# Substitutions in a nanobody directed at a Rieske domain

A surface made of short loops and exposed strands poses a mixed chemical problem: a binder must cover nonpolar side chains, satisfy backbone groups and accommodate nearby charges. The target here was such a surface on a Rieske domain-containing protein from Candidatus Schekmanbacteria, and the binder was a 116-residue nanobody. All structures and binding outcomes below were predicted by computation, and none came from an experiment.

Target sequence: MRRRTFLDYCIGGGVTAWAVLTAYTGLAFLWPTKSSTTEEGSEGTTIALSEIPVGNASKISYKGKPTIVVHTQEGVFALSAICPHLGCLVNWHPDEKQIACPCHAAKFDLRGNVLGGPSPGPLESYKAEIINDQIKIG

Starting nanobody: EVKLVESGGGLVQPGGSLRLSCAASGSISIGLAMGWYRQTPGKQRDLVADIISDGRTDYGDSVKGRFTISRDNTKNTVYLQMNSLKPEDTAVYYCYGVGYDYEAYWGQGTQVTVSS

In silico complex, binder last:
């Protein structure tokens, strides 16, 4: 009888099982836990100009920050969408040509300056320009 | 120390429904915005919906009337009910929240695929 053959199976099976469990737990543990993301955030962000017709705005993410992009007859503007008052996201109001916070009616111009309401400071403005039918931010 | 965990993504047929959940832990202010962005390959993340603690909401134009955002302030959790799903809704959906530092925090993303 070859009891060493049985022992070889037990050792091989145990090592294989251990290797699989270790690899699984290691991959699960080493999986990136990036709760804050940097996956946008190459230098500069581009948006097709056709995605934001004149008079409209879009809220995007730029360098991990909620950002409002407004397209007017005078050009394109990019600003932080986070209202400094209570952190609500702002909206574009084309009839008034103003950016406004819906929470407590803080109002801003296209440079981010406070026009009215309770905001303690302006919206951060980013460089935005039209290049080759694209809006480049930053 | 802020952490956002999404759940509820998956594969669904056109016309179907999914409900996404996002639980926030850490020092996120419940008075500030929480919500969802989505990203398709080759595009930037776009707003889907957000909600503030008093229940005011905003929606992206393409999802108005089909998606509903809600919030449970006692659990610091935001939900997105997605109805009448279309193949165009296929994207990675990211939860976000605005903290007391006025910075946005993002989850890892959950894949939603609408396909027959």

Residues were numbered sequentially along each chain, without an antibody numbering scheme. In the starting model, the binder's framework lay along the target strand from K59 to S61, while its complementarity-determining regions (CDRs) met the target loop residues from I82 to L89, along with P102 and C103. Each variant was made from, and compared with, the best design at that point, called the template.

## CDR3 and its surroundings

Following three substitutions, I to D at position 52, V to R at position 98 and Y to Q at position 102, predicted binding was reduced. In the template, I52 of CDR2 had touched target C88 and C103, while in CDR3, V98 had met target I82 and Y102 had covered target P84 through G87. The variant could not be placed reliably. Putting charges into nonpolar contacts may have been costly, but no single substitution could be blamed.

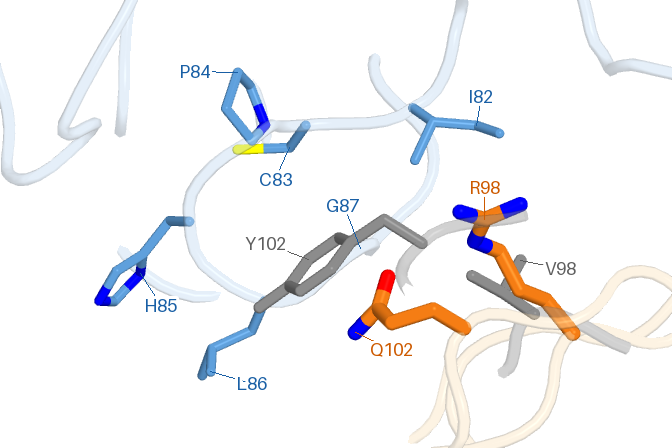
Y to Q at position 102 and V to R at position 98 near target I82 through G87, with old side chains gray, new ones orange and target residues blue. Throughout, dashed lines are the polar contacts of just the one model drawn; the discussion ignores those that don't recur across predictions.

The predicted effect of E to S at position 103 was weaker binding. This CDR3 glutamate had only grazed target K65, yet the serine variant had no dependable binding geometry. A loss of attraction to the lysine was possible, although so marginal a contact did not explain the result.

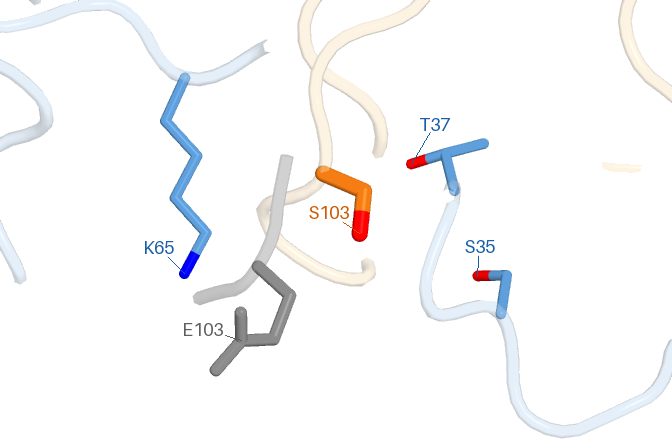
E to S at position 103, with target S35, T37 and K65.

With A to R at position 104, the binder likely ranked below the template. The alanine's methyl group had rested against target P66, and no convincing complex emerged with arginine. A long, charged side chain probably fitted poorly beside the proline ring, where target K65 was also close.

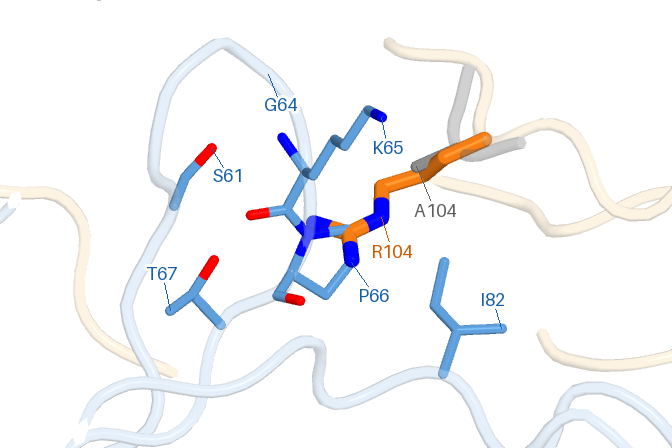
A to R at position 104, laid onto the template's pose, with target K65, P66 and I82.

For the variant combining G to D at position 31, V to H at position 98 and A to V at position 104, the predicted strength of binding shrank. G31 of CDR1 had made no persistent contact, whereas V98 and A104 had met target I82 and P66, respectively. The variant's placement was uncertain. Crowding at the enlarged CDR3 positions was plausible, and the starting design remained the template.

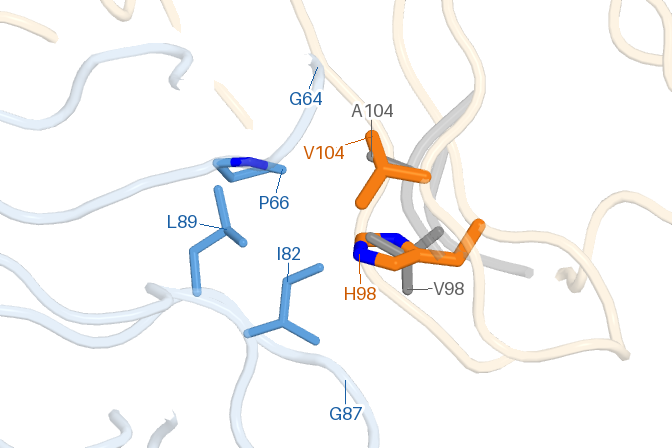
V to H at position 98 and A to V at position 104, laid onto the template's pose, with target P66, I82, G87 and L89.

## CDR1 and CDR2

Against the target, the variant with L to M at position 32 was predicted to perform better than the template. Leucine at this CDR1 position had touched only target L86, while methionine also reached C88 and C103. Its flexible, nonpolar side chain may have helped by bridging the two target loops. A salt bridge also appeared between framework K43 and target E51, so the benefit was not necessarily all local. This variant became the template.

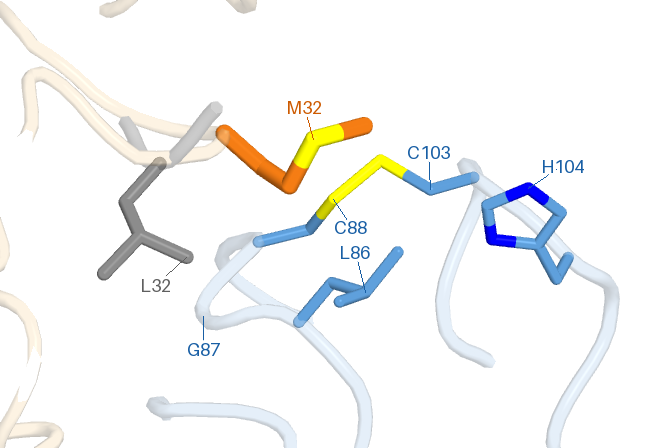
L to M at position 32, with target L86, C88, C103 and H104.

Following D to R at position 50, predicted binding was greatly reduced. In the template, this CDR2 aspartate had formed a salt bridge with target K59, and with arginine no reliable pose was found. The substitution presumably replaced attraction with repulsion and added bulk where a short acid had fitted.

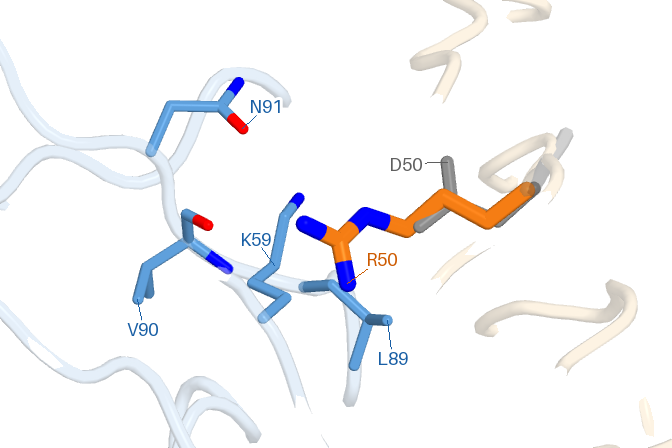
D to R at position 50, laid onto the template's pose, with target K59, L89 and N91.

## CDR3 against the target loops

The likely effect of Y to A at position 102 was to leave predicted binding neither stronger nor weaker. Tyrosine had lain across target P84, H85, L86 and G87 and hydrogen-bonded to the H85 backbone, whereas alanine merely brushed target I82. That so much contact could be given up suggested that the ring brought little net benefit. The template was kept.

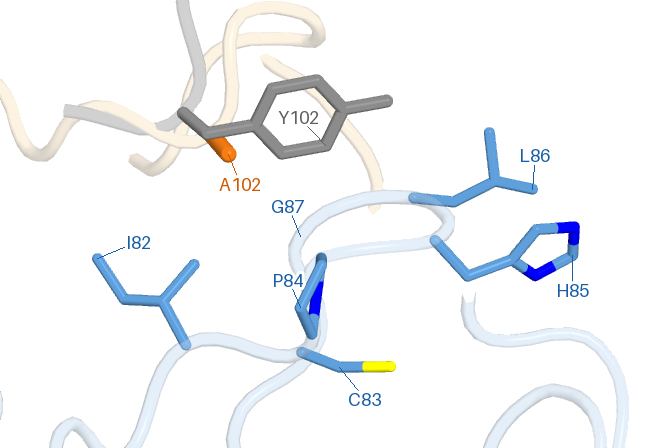
Y to A at position 102, with target I82 through G87.

With Y to M at position 102, the binder likely ranked far above the template. Methionine covered the same stretch, target P84 through G87, without the hydrogen bond. Elsewhere, binder M32 gained contact with target H104, and binder I52 exchanged target C88 for P102. A flexible chain may have followed the loop more comfortably than a rigid ring, while supplying coverage that alanine lacked. Methionine was carried forward.

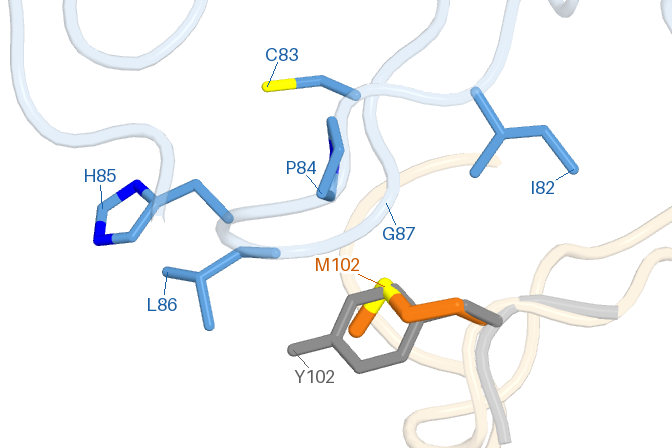
Y to M at position 102, with target P84, H85, L86 and G87.

For the variant combining R to K at position 56, Y to L at position 96 and M to K at position 102, the predicted strength of binding grew. K56 of CDR2 kept the arginine's hydrogen bond to the backbone of target P102, and L96 of CDR3 met target P66 where tyrosine had met L89. K102 lay along target I82, P84, L86 and G87, losing H85 but hydrogen-bonding to the P84 backbone, as suits a long hydrocarbon chain with a polar tip.

Meanwhile, binder A33 settled against target C88 and L89, and I52 regained C88. Binder M32 lost target H104, and framework Y37 lost its hydrogen bond to target I60 and its contact with S61. The gain could not be divided among the three substitutions, and all entered the template.

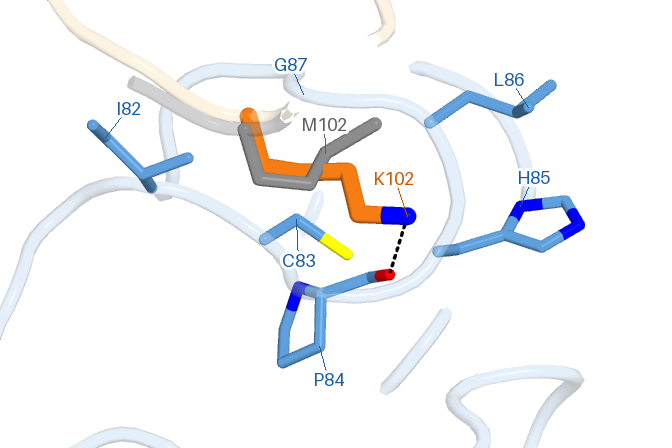
M to K at position 102, with target I82, P84, L86 and G87.

Against the target, the variant with L to G at position 96 was predicted to perform worse than the template. Glycine made no lasting contact where leucine had met target P66. Framework W106 picked up that proline, but binder K102 lost target G87. Removing the side chain probably left a gap or loosened the base of CDR3.

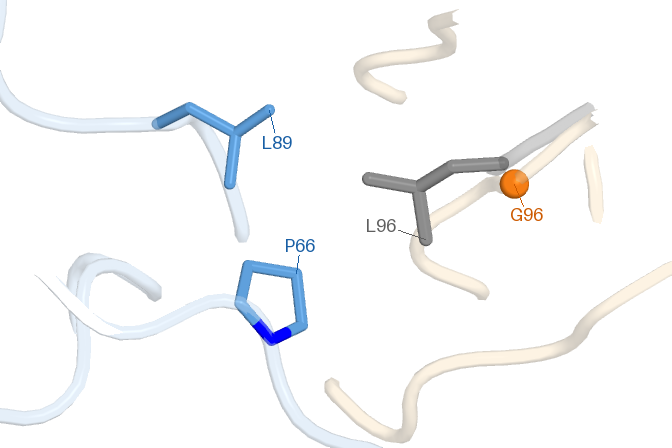
L to G at position 96, with target P66 and L89.

Following D to E at position 50, Y to H at position 100 and A to K at position 104, predicted binding was sharply reduced. D50 had paired with target K59 and touched L89, Y100 of CDR3 had skimmed target L86, and A104 had rested on target P66. No trustworthy complex was obtained. The lysine resembled the unfavorable arginine at position 104, which made it a suspect, although its effect was not isolated.

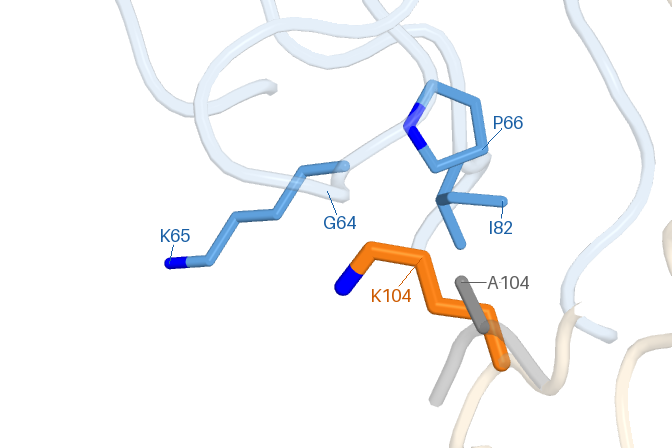
A to K at position 104, with target G64, K65, P66 and I82.

The predicted effect of V to H at position 98 was much weaker binding. Valine had nestled among target I82, G87 and L89. Histidine kept I82 and G87, exchanged L89 for C88 and hydrogen-bonded to the G87 backbone, while binder A33 lost target C88 and binder K102 lost target I82. The larger ring apparently disturbed its neighbors more than a new hydrogen bond could offset.

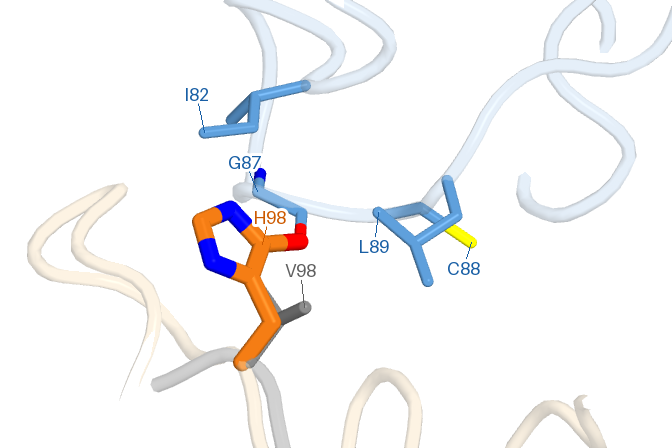
V to H at position 98, with target I82, G87, C88 and L89.

## The CDRs around target L86 to L89 and K59

With I to A at position 52, K to S at position 56 and V to T at position 98, the binder likely ranked alongside the template, which was retained. A52 only skirted target C88, P102 and C103, which isoleucine had covered, and S56 touched target P102 without the lysine's hydrogen bond. T98 kept target I82, lost L89 and hydrogen-bonded to the G87 backbone. Binder Y100 closed onto target L86, while K102 lost G87. Threonine, similar in size to valine, may have fitted where histidine did not, though gains and losses could have cancelled.

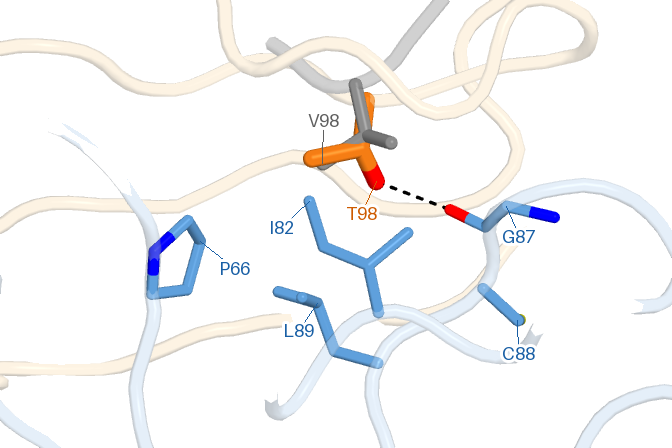
V to T at position 98, with target I82, G87, C88 and L89.

For the variant with Y to F at position 100, the predicted strength of binding persisted. Both rings made only glancing contact with target L86, so the hydroxyl group appeared dispensable at this peripheral position. Tyrosine stayed in the template.

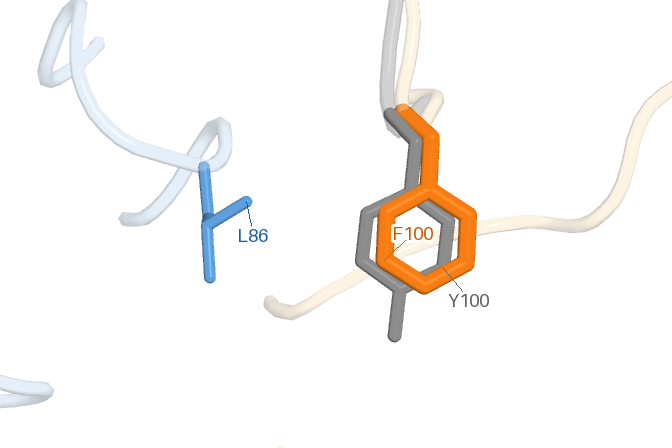
Y to F at position 100, with target L86.

Against the target, the variant with M to L at position 32 was predicted to perform on par with the template. The restored leucine now reached target L86, C88 and C103, just as methionine did. Methionine's earlier advantage thus seemed to depend on the surrounding residues, with coverage of this patch mattering more than which side chain supplied it. The template kept methionine.

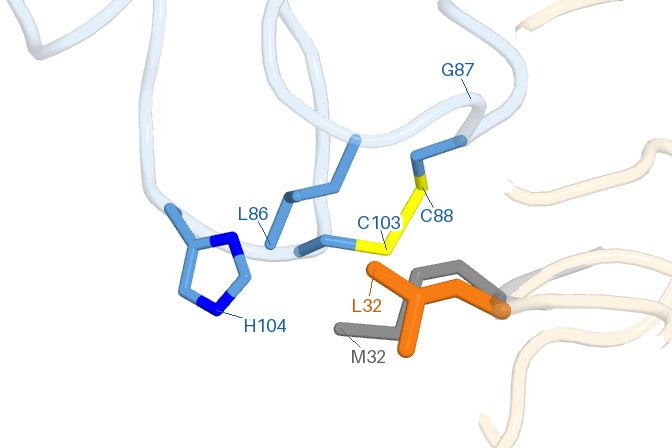
M to L at position 32, with target L86, C88 and C103.

Following D to E at position 50, D to Y at position 58 and Y to S at position 100, predicted binding was reduced. E50 preserved the salt bridge with target K59 and the contact with L89. Y58 of CDR2 gave up the aspartate's bridge to K59 and lay against target N91 and P102, while S100 lost the light contact with target L86. Binder A33 also lost target C88, and K56 lost its hydrogen bond to target P102. Poorer charge pairing may have contributed, but the substitutions were not separated.

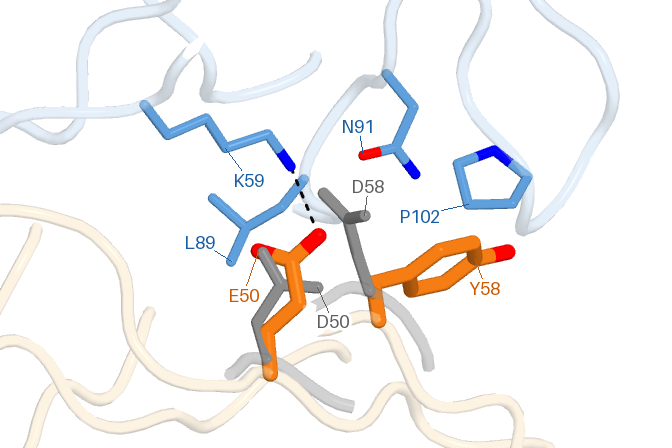
D to E at position 50 and D to Y at position 58, with target K59, L89, N91 and P102.

Together, A to E at position 33, D to F at position 50 and L to P at position 96 were predicted to give far weaker binding. A33 of CDR1 had sat against target C88 and L89, D50 had paired with target K59, and L96 had met target P66. The variant could not be positioned with confidence. A buried charge, a missing salt bridge and a backbone constrained by proline were all possible causes.

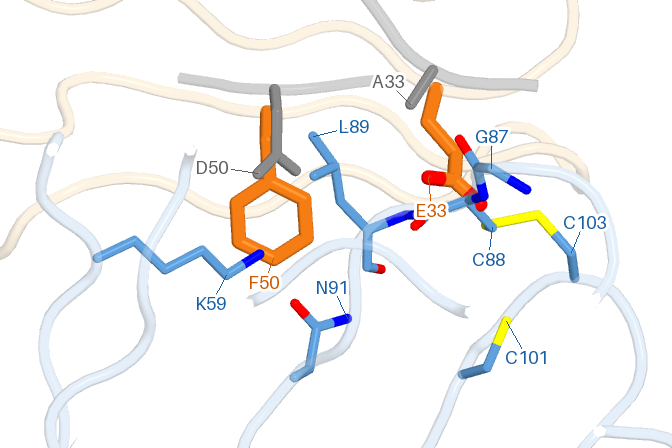
A to E at position 33 and D to F at position 50, laid onto the template's pose, with target K59, C88 and L89.

## The interface as a whole

The best design overall differed from the start by L to M at position 32, R to K at position 56, Y to L at position 96 and Y to K at position 102. It was predicted to bind far better than the starting nanobody, with a confidently modelled interface.

Final nanobody: EVKLVESGGGLVQPGGSLRLSCAASGSISIGMAMGWYRQTPGKQRDLVADIISDGKTDYGDSVKGRFTISRDNTKNTVYLQMNSLKPEDTAVYYCLGVGYDKEAYWGQGTQVTVSS

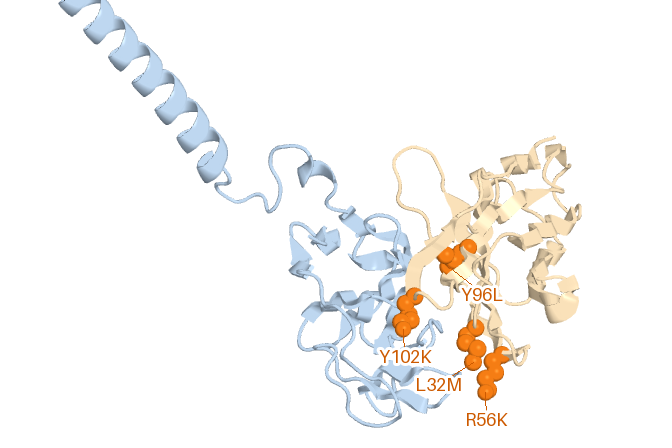
The final complex, with the target pale blue, the binder pale orange and the side chains that differ from the start shown as orange spheres.

The predictions favored a long, flexible side chain at binder position 102 to follow the target loop around P84 to G87, either methionine or, alongside two other substitutions, lysine. They favored methionine or leucine at position 32 over target L86, C88 and C103, and leucine over glycine at position 96 beside target P66. Compact residues suited the close contacts: valine, or possibly threonine, at 98 and alanine at 104 and probably 33. Aspartates at 50 and 58 complemented target K59, and glutamate was preferred to serine at 103.

The framework, never varied, contributed backbone hydrogen bonds from R45, L47 and W106 to target S61, K59 and G64, respectively. Positions 52, 56 and 100 appeared more tolerant of some changes. The predictions argued against a positive charge at 50 and against bulky or basic residues at 98 and 104, and they did not reward an added hydrogen bond that came at the expense of neighboring contacts.